# Nanobody substitutions against a carboxypeptidase regulatory-like domain

The target was a carboxypeptidase regulatory-like domain-containing protein from Cytophagales.

Target sequence: MNTNPSVITGSVCTADKQPVAEARVYFVAGPVALPDITTLTDSAGKFSLSAPVDGTYQIGCTVDGFEPATASVAITKGENAQLEISLKR

Starting nanobody, numbered sequentially: QVQLQESGGGLVEAGGSLRLSCLGSGLISSFDFVGWFRQAPGKEREFVASIVVRSGSANYADSVKGRFTISRDNAKNTVYLQMSSLKPEDTAVYYCAGINKFEPRVWGQGTQVTVSS

All structures and binding outcomes here were computed, not measured.

## Ser50 to Ile, Val52 to Met

With isoleucine in place of Ser50 and methionine in place of Val52, both in the nanobody's CDR2, predicted affinity fell. Ser50 had grazed target Thr70, and Val52 had rested against target Pro68. The larger side chains may have crowded this patch, but no reliable binding geometry emerged to check.

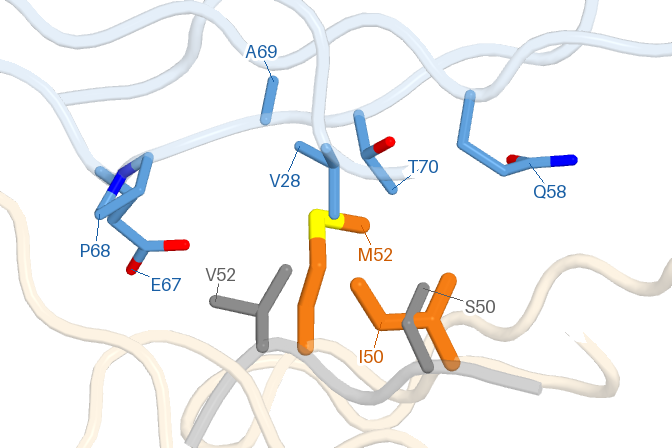
Positions 50 and 52 near target Gln58, Pro68 and Thr70, with old side chains gray, new ones orange and target residues blue. The close-ups each come from a single predicted structure, whose polar contacts are dashed; some don't hold up in repeat predictions, and the text doesn't count them.

## Arg54 to Val, Ser55 to Met, Asn59 to Ile

Valine in place of Arg54, methionine in place of Ser55 and isoleucine in place of Asn59 made a poorer predicted binder. Positions 54 and 55 had bordered target Glu67, while Asn59 had touched target Gln58 and hydrogen-bonded to Thr70. Three hydrophobic replacements perhaps suited these polar neighbors badly, though their placement was uncertain.

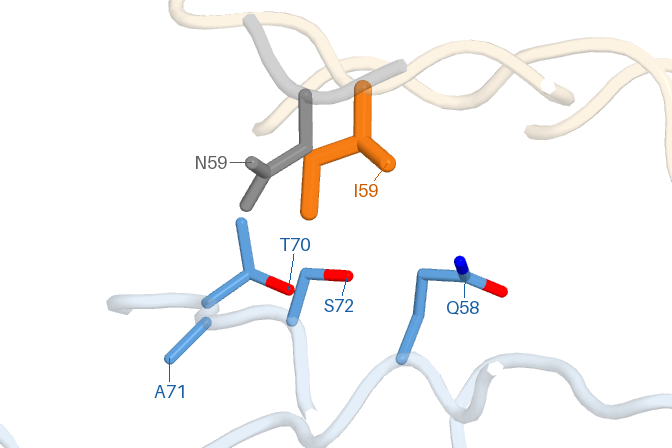
Isoleucine in place of Asn59, near target Gln58 and Thr70.

## Val52 to Leu, Arg105 to Gln

Leucine in place of Val52 and glutamine in place of Arg105 were disfavored by the calculation. Val52 had met target Pro68, and Arg105 in CDR3 had hydrogen-bonded to the backbone of target Phe27 and Val28. Shorter, uncharged glutamine might not reach that far, but the complex was unresolved.

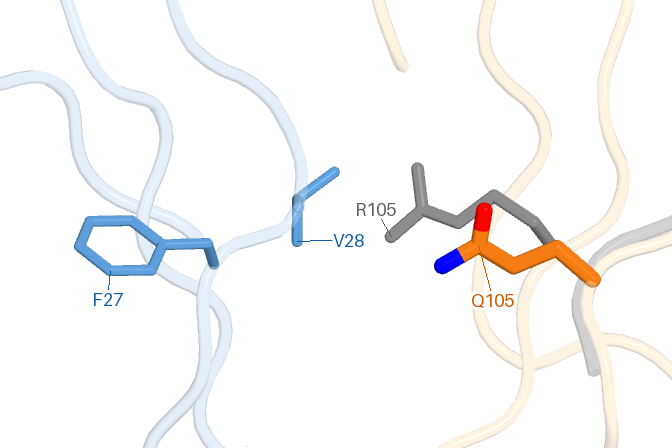
Glutamine in place of Arg105, laid onto the parent pose beside target Phe27 and Val28.

## Val52 to His

Histidine in place of Val52 was inferior by the score and gave no dependable pose. A polar ring probably fitted target Pro68 less well than compact, nonpolar valine had.

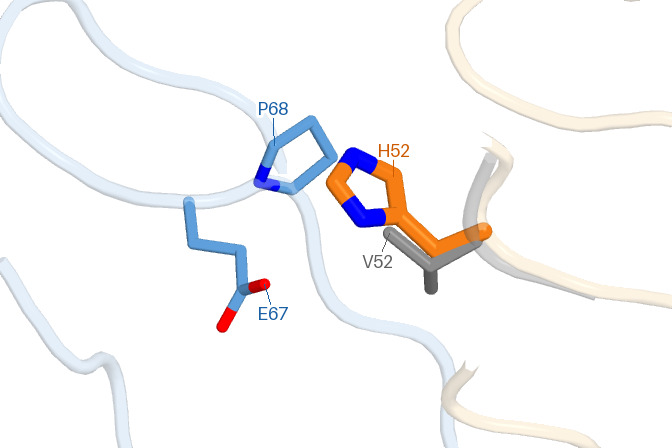
Histidine in place of Val52, laid onto the parent pose near target Glu67 and Pro68.

## Phe33 to Arg, Arg54 to Asn, Ile99 to Phe

A design with arginine in place of Phe33, asparagine in place of Arg54 and phenylalanine in place of Ile99 came out behind in the prediction. Phe33 in CDR1 had lain across target Tyr26, Thr62, Pro68, Ala69 and Thr70, whereas Arg54 and Ile99 had only brushed target Glu67 and Val28, respectively. Losing that broad aromatic contact was a plausible cause, though no clear pose remained.

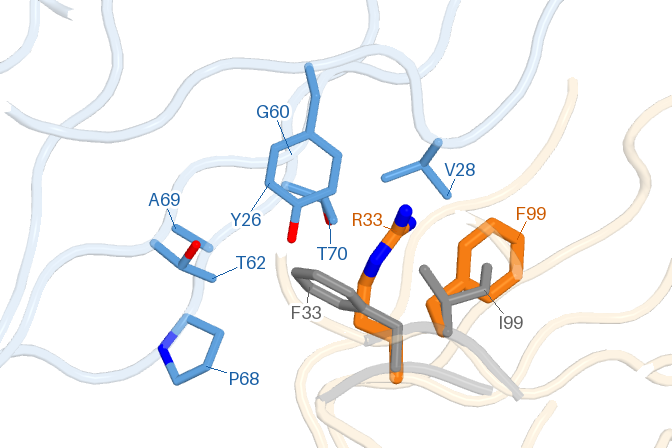
The substitutions at 33 and 99, laid onto the parent pose near target Tyr26, Val28 and Pro68.

## Arg54 to His, Ser55 to Arg, Arg105 to Met

Predicted affinity fell with histidine in place of Arg54, arginine in place of Ser55 and methionine in place of Arg105. The positive charge stayed near target Glu67 by moving one position along CDR2, but methionine could not reproduce Arg105's hydrogen bonds to the target backbone. The binding mode was uncertain.

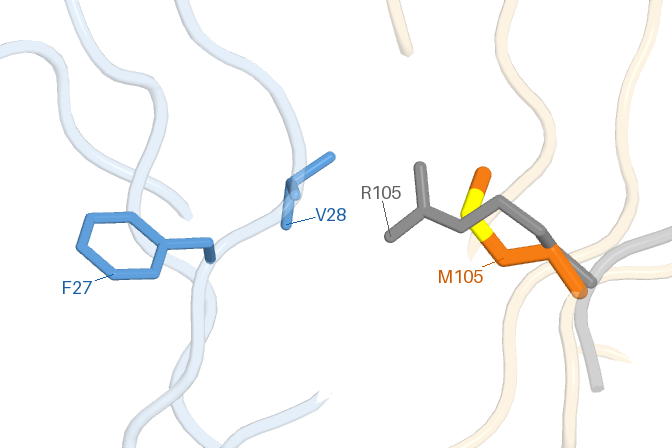
Methionine in place of Arg105, with target Phe27 and Val28.

## Asp32 to Ile, Phe33 to Asn, Ser55 to Asp

Isoleucine in place of Asp32, asparagine in place of Phe33 and aspartate in place of Ser55 gave a poorer predicted binder with no trustworthy pose. The design altered Asp32's contact with target Pro68, removed the Phe33 ring and put an acid where Ser55 had met target Glu67. Lost packing or charge repulsion could have contributed.

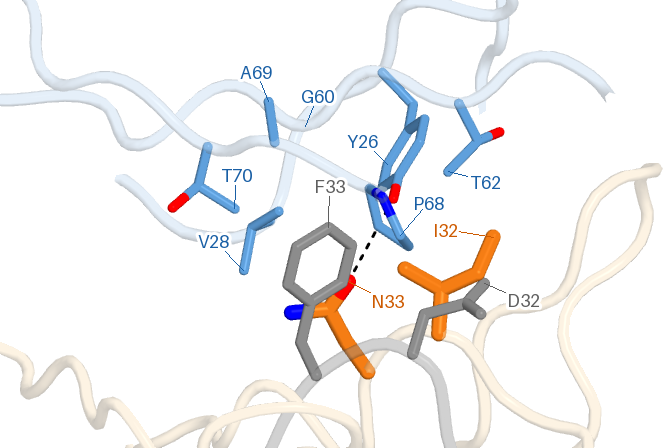
The substitutions at 32 and 33, near target Tyr26, Thr62 and Pro68.

## Ser55 to Pro, Ile99 to Leu

The calculation disfavored proline in place of Ser55 with leucine in place of Ile99. The original residues had touched target Glu67 and, faintly, Val28. Proline may have distorted CDR2, but the model could not settle on a complex, so the starting design remained the parent sequence.

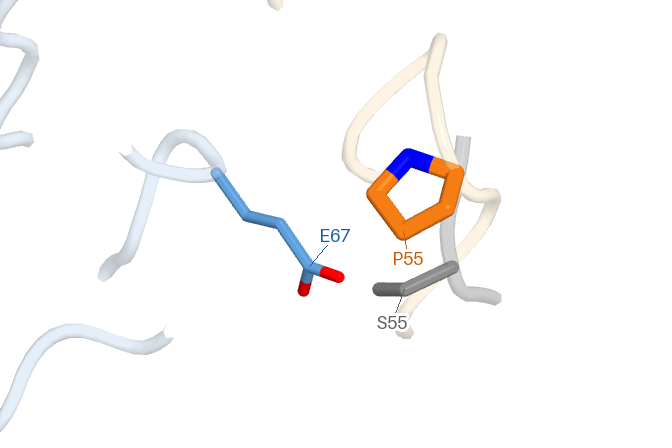
Proline in place of Ser55, beside target Glu67.

## Val52 to Ile, Arg54 to Pro, Asn59 to Thr

With isoleucine in place of Val52, proline in place of Arg54 and threonine in place of Asn59, predicted affinity rose, and this became the parent sequence. Ile52 reached target Ala69 as well as Pro68, and Pro54 also settled against Pro68, suggesting a better nonpolar fit. Thr59 only skimmed target Gln58 and Thr70, giving up the hydrogen bond to the latter.

Elsewhere, nanobody Ser50 gained a hydrogen bond to target Gln58, and Arg105 gained a salt bridge and a backbone hydrogen bond with target Asp36. Nanobody Phe33 lost contact with target Thr62.

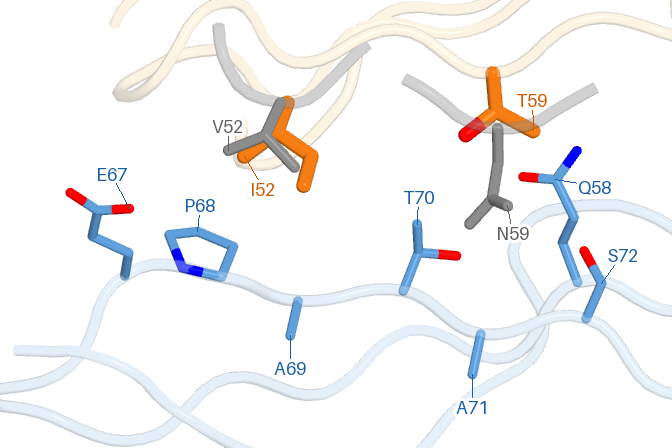
The substitutions at 52 and 59, with target Gln58, Pro68, Ala69 and Thr70.

## Ser50 to Asn, Phe102 to Met, Arg105 to Ile

Asparagine in place of Ser50, methionine in place of Phe102 and isoleucine in place of Arg105 came out far behind in the prediction. In the parent, Ser50 had bonded to target Gln58, Phe102 had leaned on target Arg24, and Arg105 had tied down target Phe27, Val28 and Asp36. Isoleucine could not form the salt bridge, one possible reason the design lacked a credible pose.

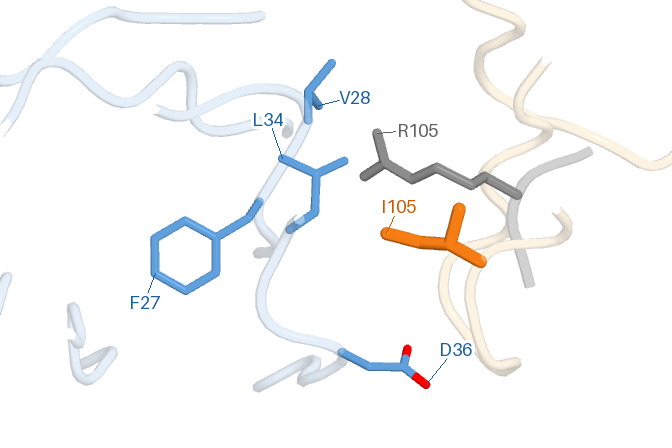
Isoleucine in place of Arg105, near target Phe27, Val28 and Asp36.

## Asp32 to Asn, Ile52 to Thr, Arg105 to Pro

A design carrying asparagine in place of Asp32, threonine in place of Ile52 and proline in place of Arg105 was far inferior by the score and could not be placed reliably. Asp32 had hydrogen-bonded to target Tyr26, and Ile52 had covered target Pro68 and Ala69. Proline, with neither a charge nor a backbone NH, was presumably a poor partner for target Asp36.

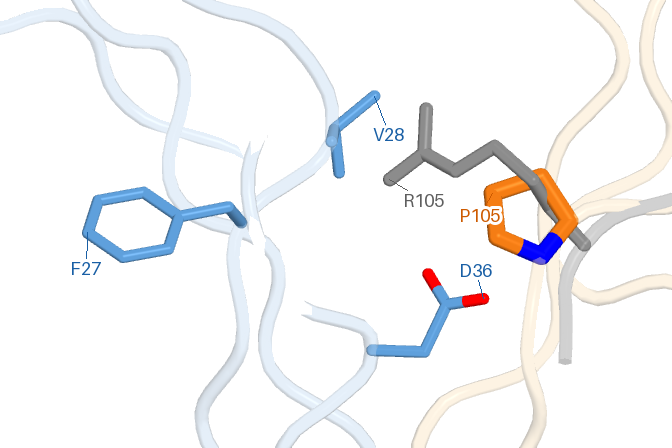
Proline in place of Arg105, laid onto the parent pose near target Phe27, Val28 and Asp36.

## Asp32 to Glu, Pro54 to Leu

Predicted affinity fell sharply with glutamate in place of Asp32 and leucine in place of Pro54. Both original residues had touched target Pro68, and Asp32 had also met target Tyr26 and Thr62. Charge was conserved, so added length or lost loop rigidity may have mattered, although no firm pose showed which.

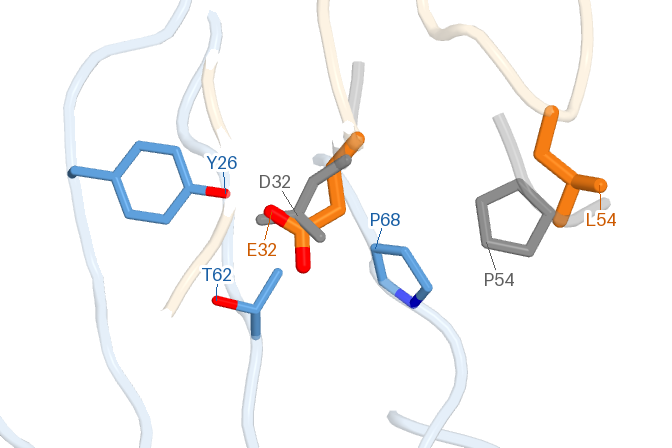
The substitutions at 32 and 54, with target Tyr26, Thr62 and Pro68.

## Lys101 to His, Phe102 to Tyr

Histidine in place of Lys101 and tyrosine in place of Phe102 made a much better predicted binder, which became the parent sequence. His101 kept lysine's packing against target Arg24 and Tyr26 and its backbone hydrogen bond to Thr38, and added a hydrogen bond to Thr62. Tyr102 made no consistent target contact, whereas Phe102 had touched Arg24. Removing a positive charge beside that arginine may have helped, but neither substitution was tested alone.

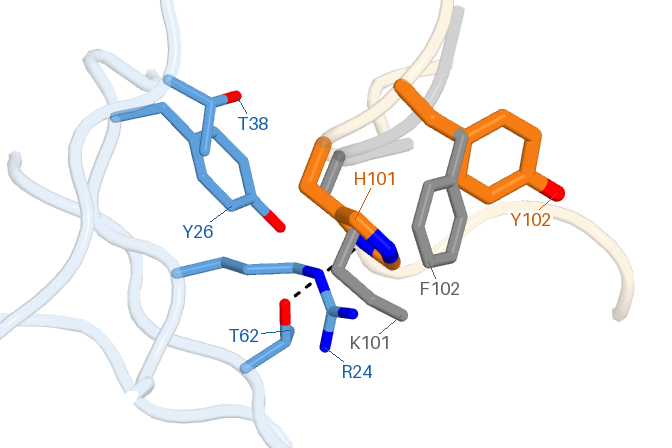
The substitutions at 101 and 102, with target Arg24, Tyr26, Thr38 and Thr62.

## Ser50 to Ala, Pro104 to Thr

Alanine in place of Ser50 with threonine in place of Pro104 was strongly disfavored by the calculation. Alanine lacked the hydroxyl for bonding to target Gln58. Pro104 had scarcely met target Asp36 but may have braced CDR3. Without a convincing pose, the two effects could not be separated.

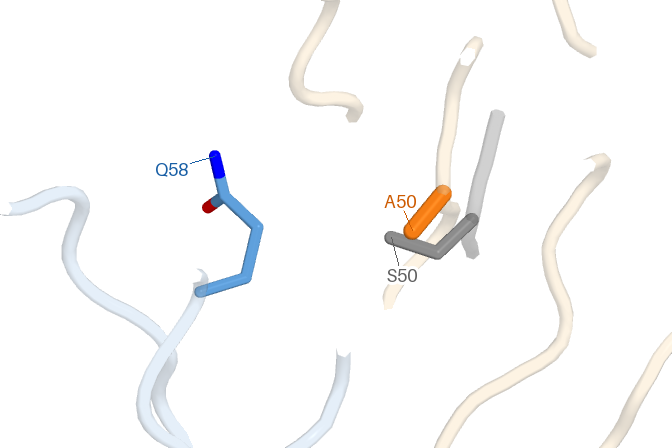
Alanine in place of Ser50, beside target Gln58.

## Phe33 to Val, Asn100 to Phe, Arg105 to Met

With valine in place of Phe33, phenylalanine in place of Asn100 and methionine in place of Arg105, the design came out far behind in the prediction. Asn100 had only grazed target Tyr26, but Phe33 had spanned a patch including target Tyr26, Val28, Gly60 and Thr70, and Arg105 had paired with target Asp36. Replacing these two anchors probably explained the lack of a defined complex.

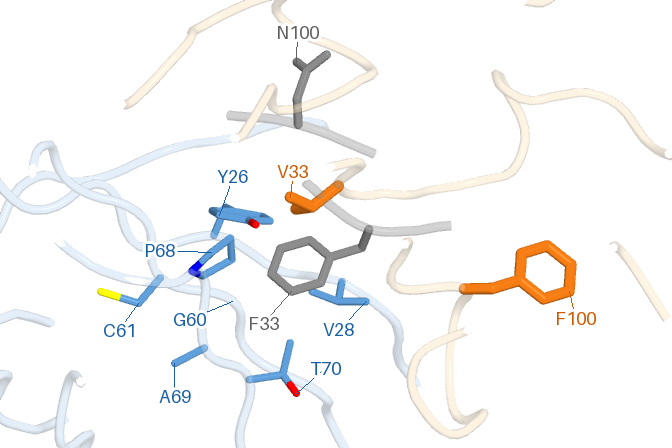
The substitutions at 33 and 100, near target Tyr26, Val28 and Gly60.

## Ser30 to Arg

Arginine in place of Ser30 in CDR1 was superior by the score and was carried forward. Neither residue touched the target consistently, and nanobody His101 lost its hydrogen bond to target Thr62. The contacts did not explain the gain.

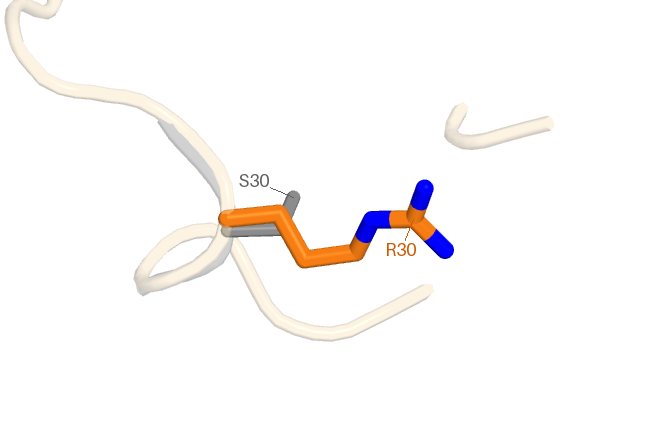
Arginine in place of Ser30, with no target residue close enough to draw.

## Thr59 to Asn

Asparagine in place of Thr59 restored the starting residue, and predicted affinity fell. Both side chains lay against target Gln58, and asparagine did not recover its earlier hydrogen bond to target Thr70. Threonine was kept, though the contacts gave no clear reason for its advantage.

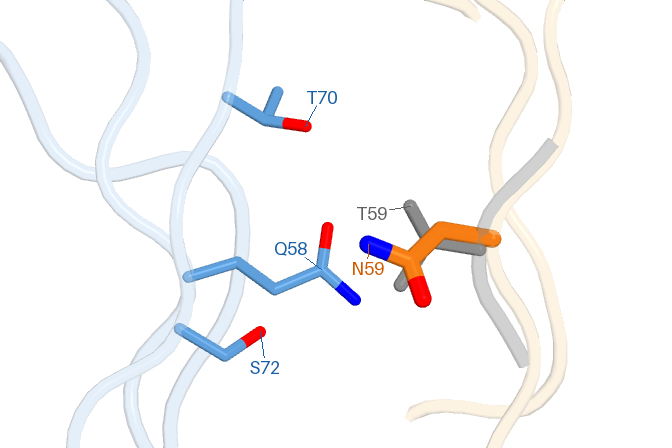
Asparagine in place of Thr59, with target Gln58, Thr70 and Ser72.

## The final design and the target's preferences

The best design carried Arg30, Ile52, Pro54, Thr59, His101 and Tyr102. It was a far better predicted binder than the start, with a confidently modelled interface.

Final sequence: QVQLQESGGGLVEAGGSLRLSCLGSGLISRFDFVGWFRQAPGKEREFVASIIVPSGSATYADSVKGRFTISRDNAKNTVYLQMSSLKPEDTAVYYCAGINHYEPRVWGQGTQVTVSS

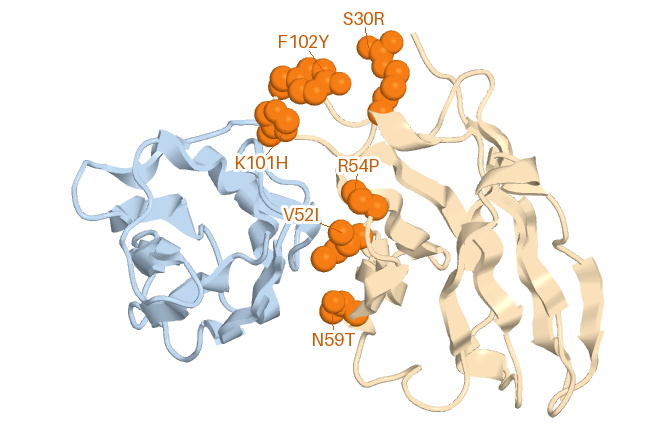
The final complex, with the target pale blue, the nanobody pale orange and the changed side chains as orange spheres.

The predictions favored an aromatic ring at nanobody position 33, lying over target Tyr26, Val28, Gly60 and Thr70, and arginine at 105, bonding to target Asp36 and the Phe27 and Val28 backbone. Compact nonpolar residues, Ile52 and Pro54, suited target Pro68, while framework Phe37 and Phe47 covered target Ala29. Short polar side chains completed the interface, with Asp32 bonding to target Tyr26 and Thr62, and Ser50 and Thr59 meeting target Gln58. Beside target Arg24, the His101 and Tyr102 pair was preferred, and Arg30 helped without direct contact.

The calculations argued against histidine at 52 and asparagine at 59, each tested alone. Every design that replaced Asp32, Phe33, Ser50 or Arg105 was also disfavored, though always with other substitutions present.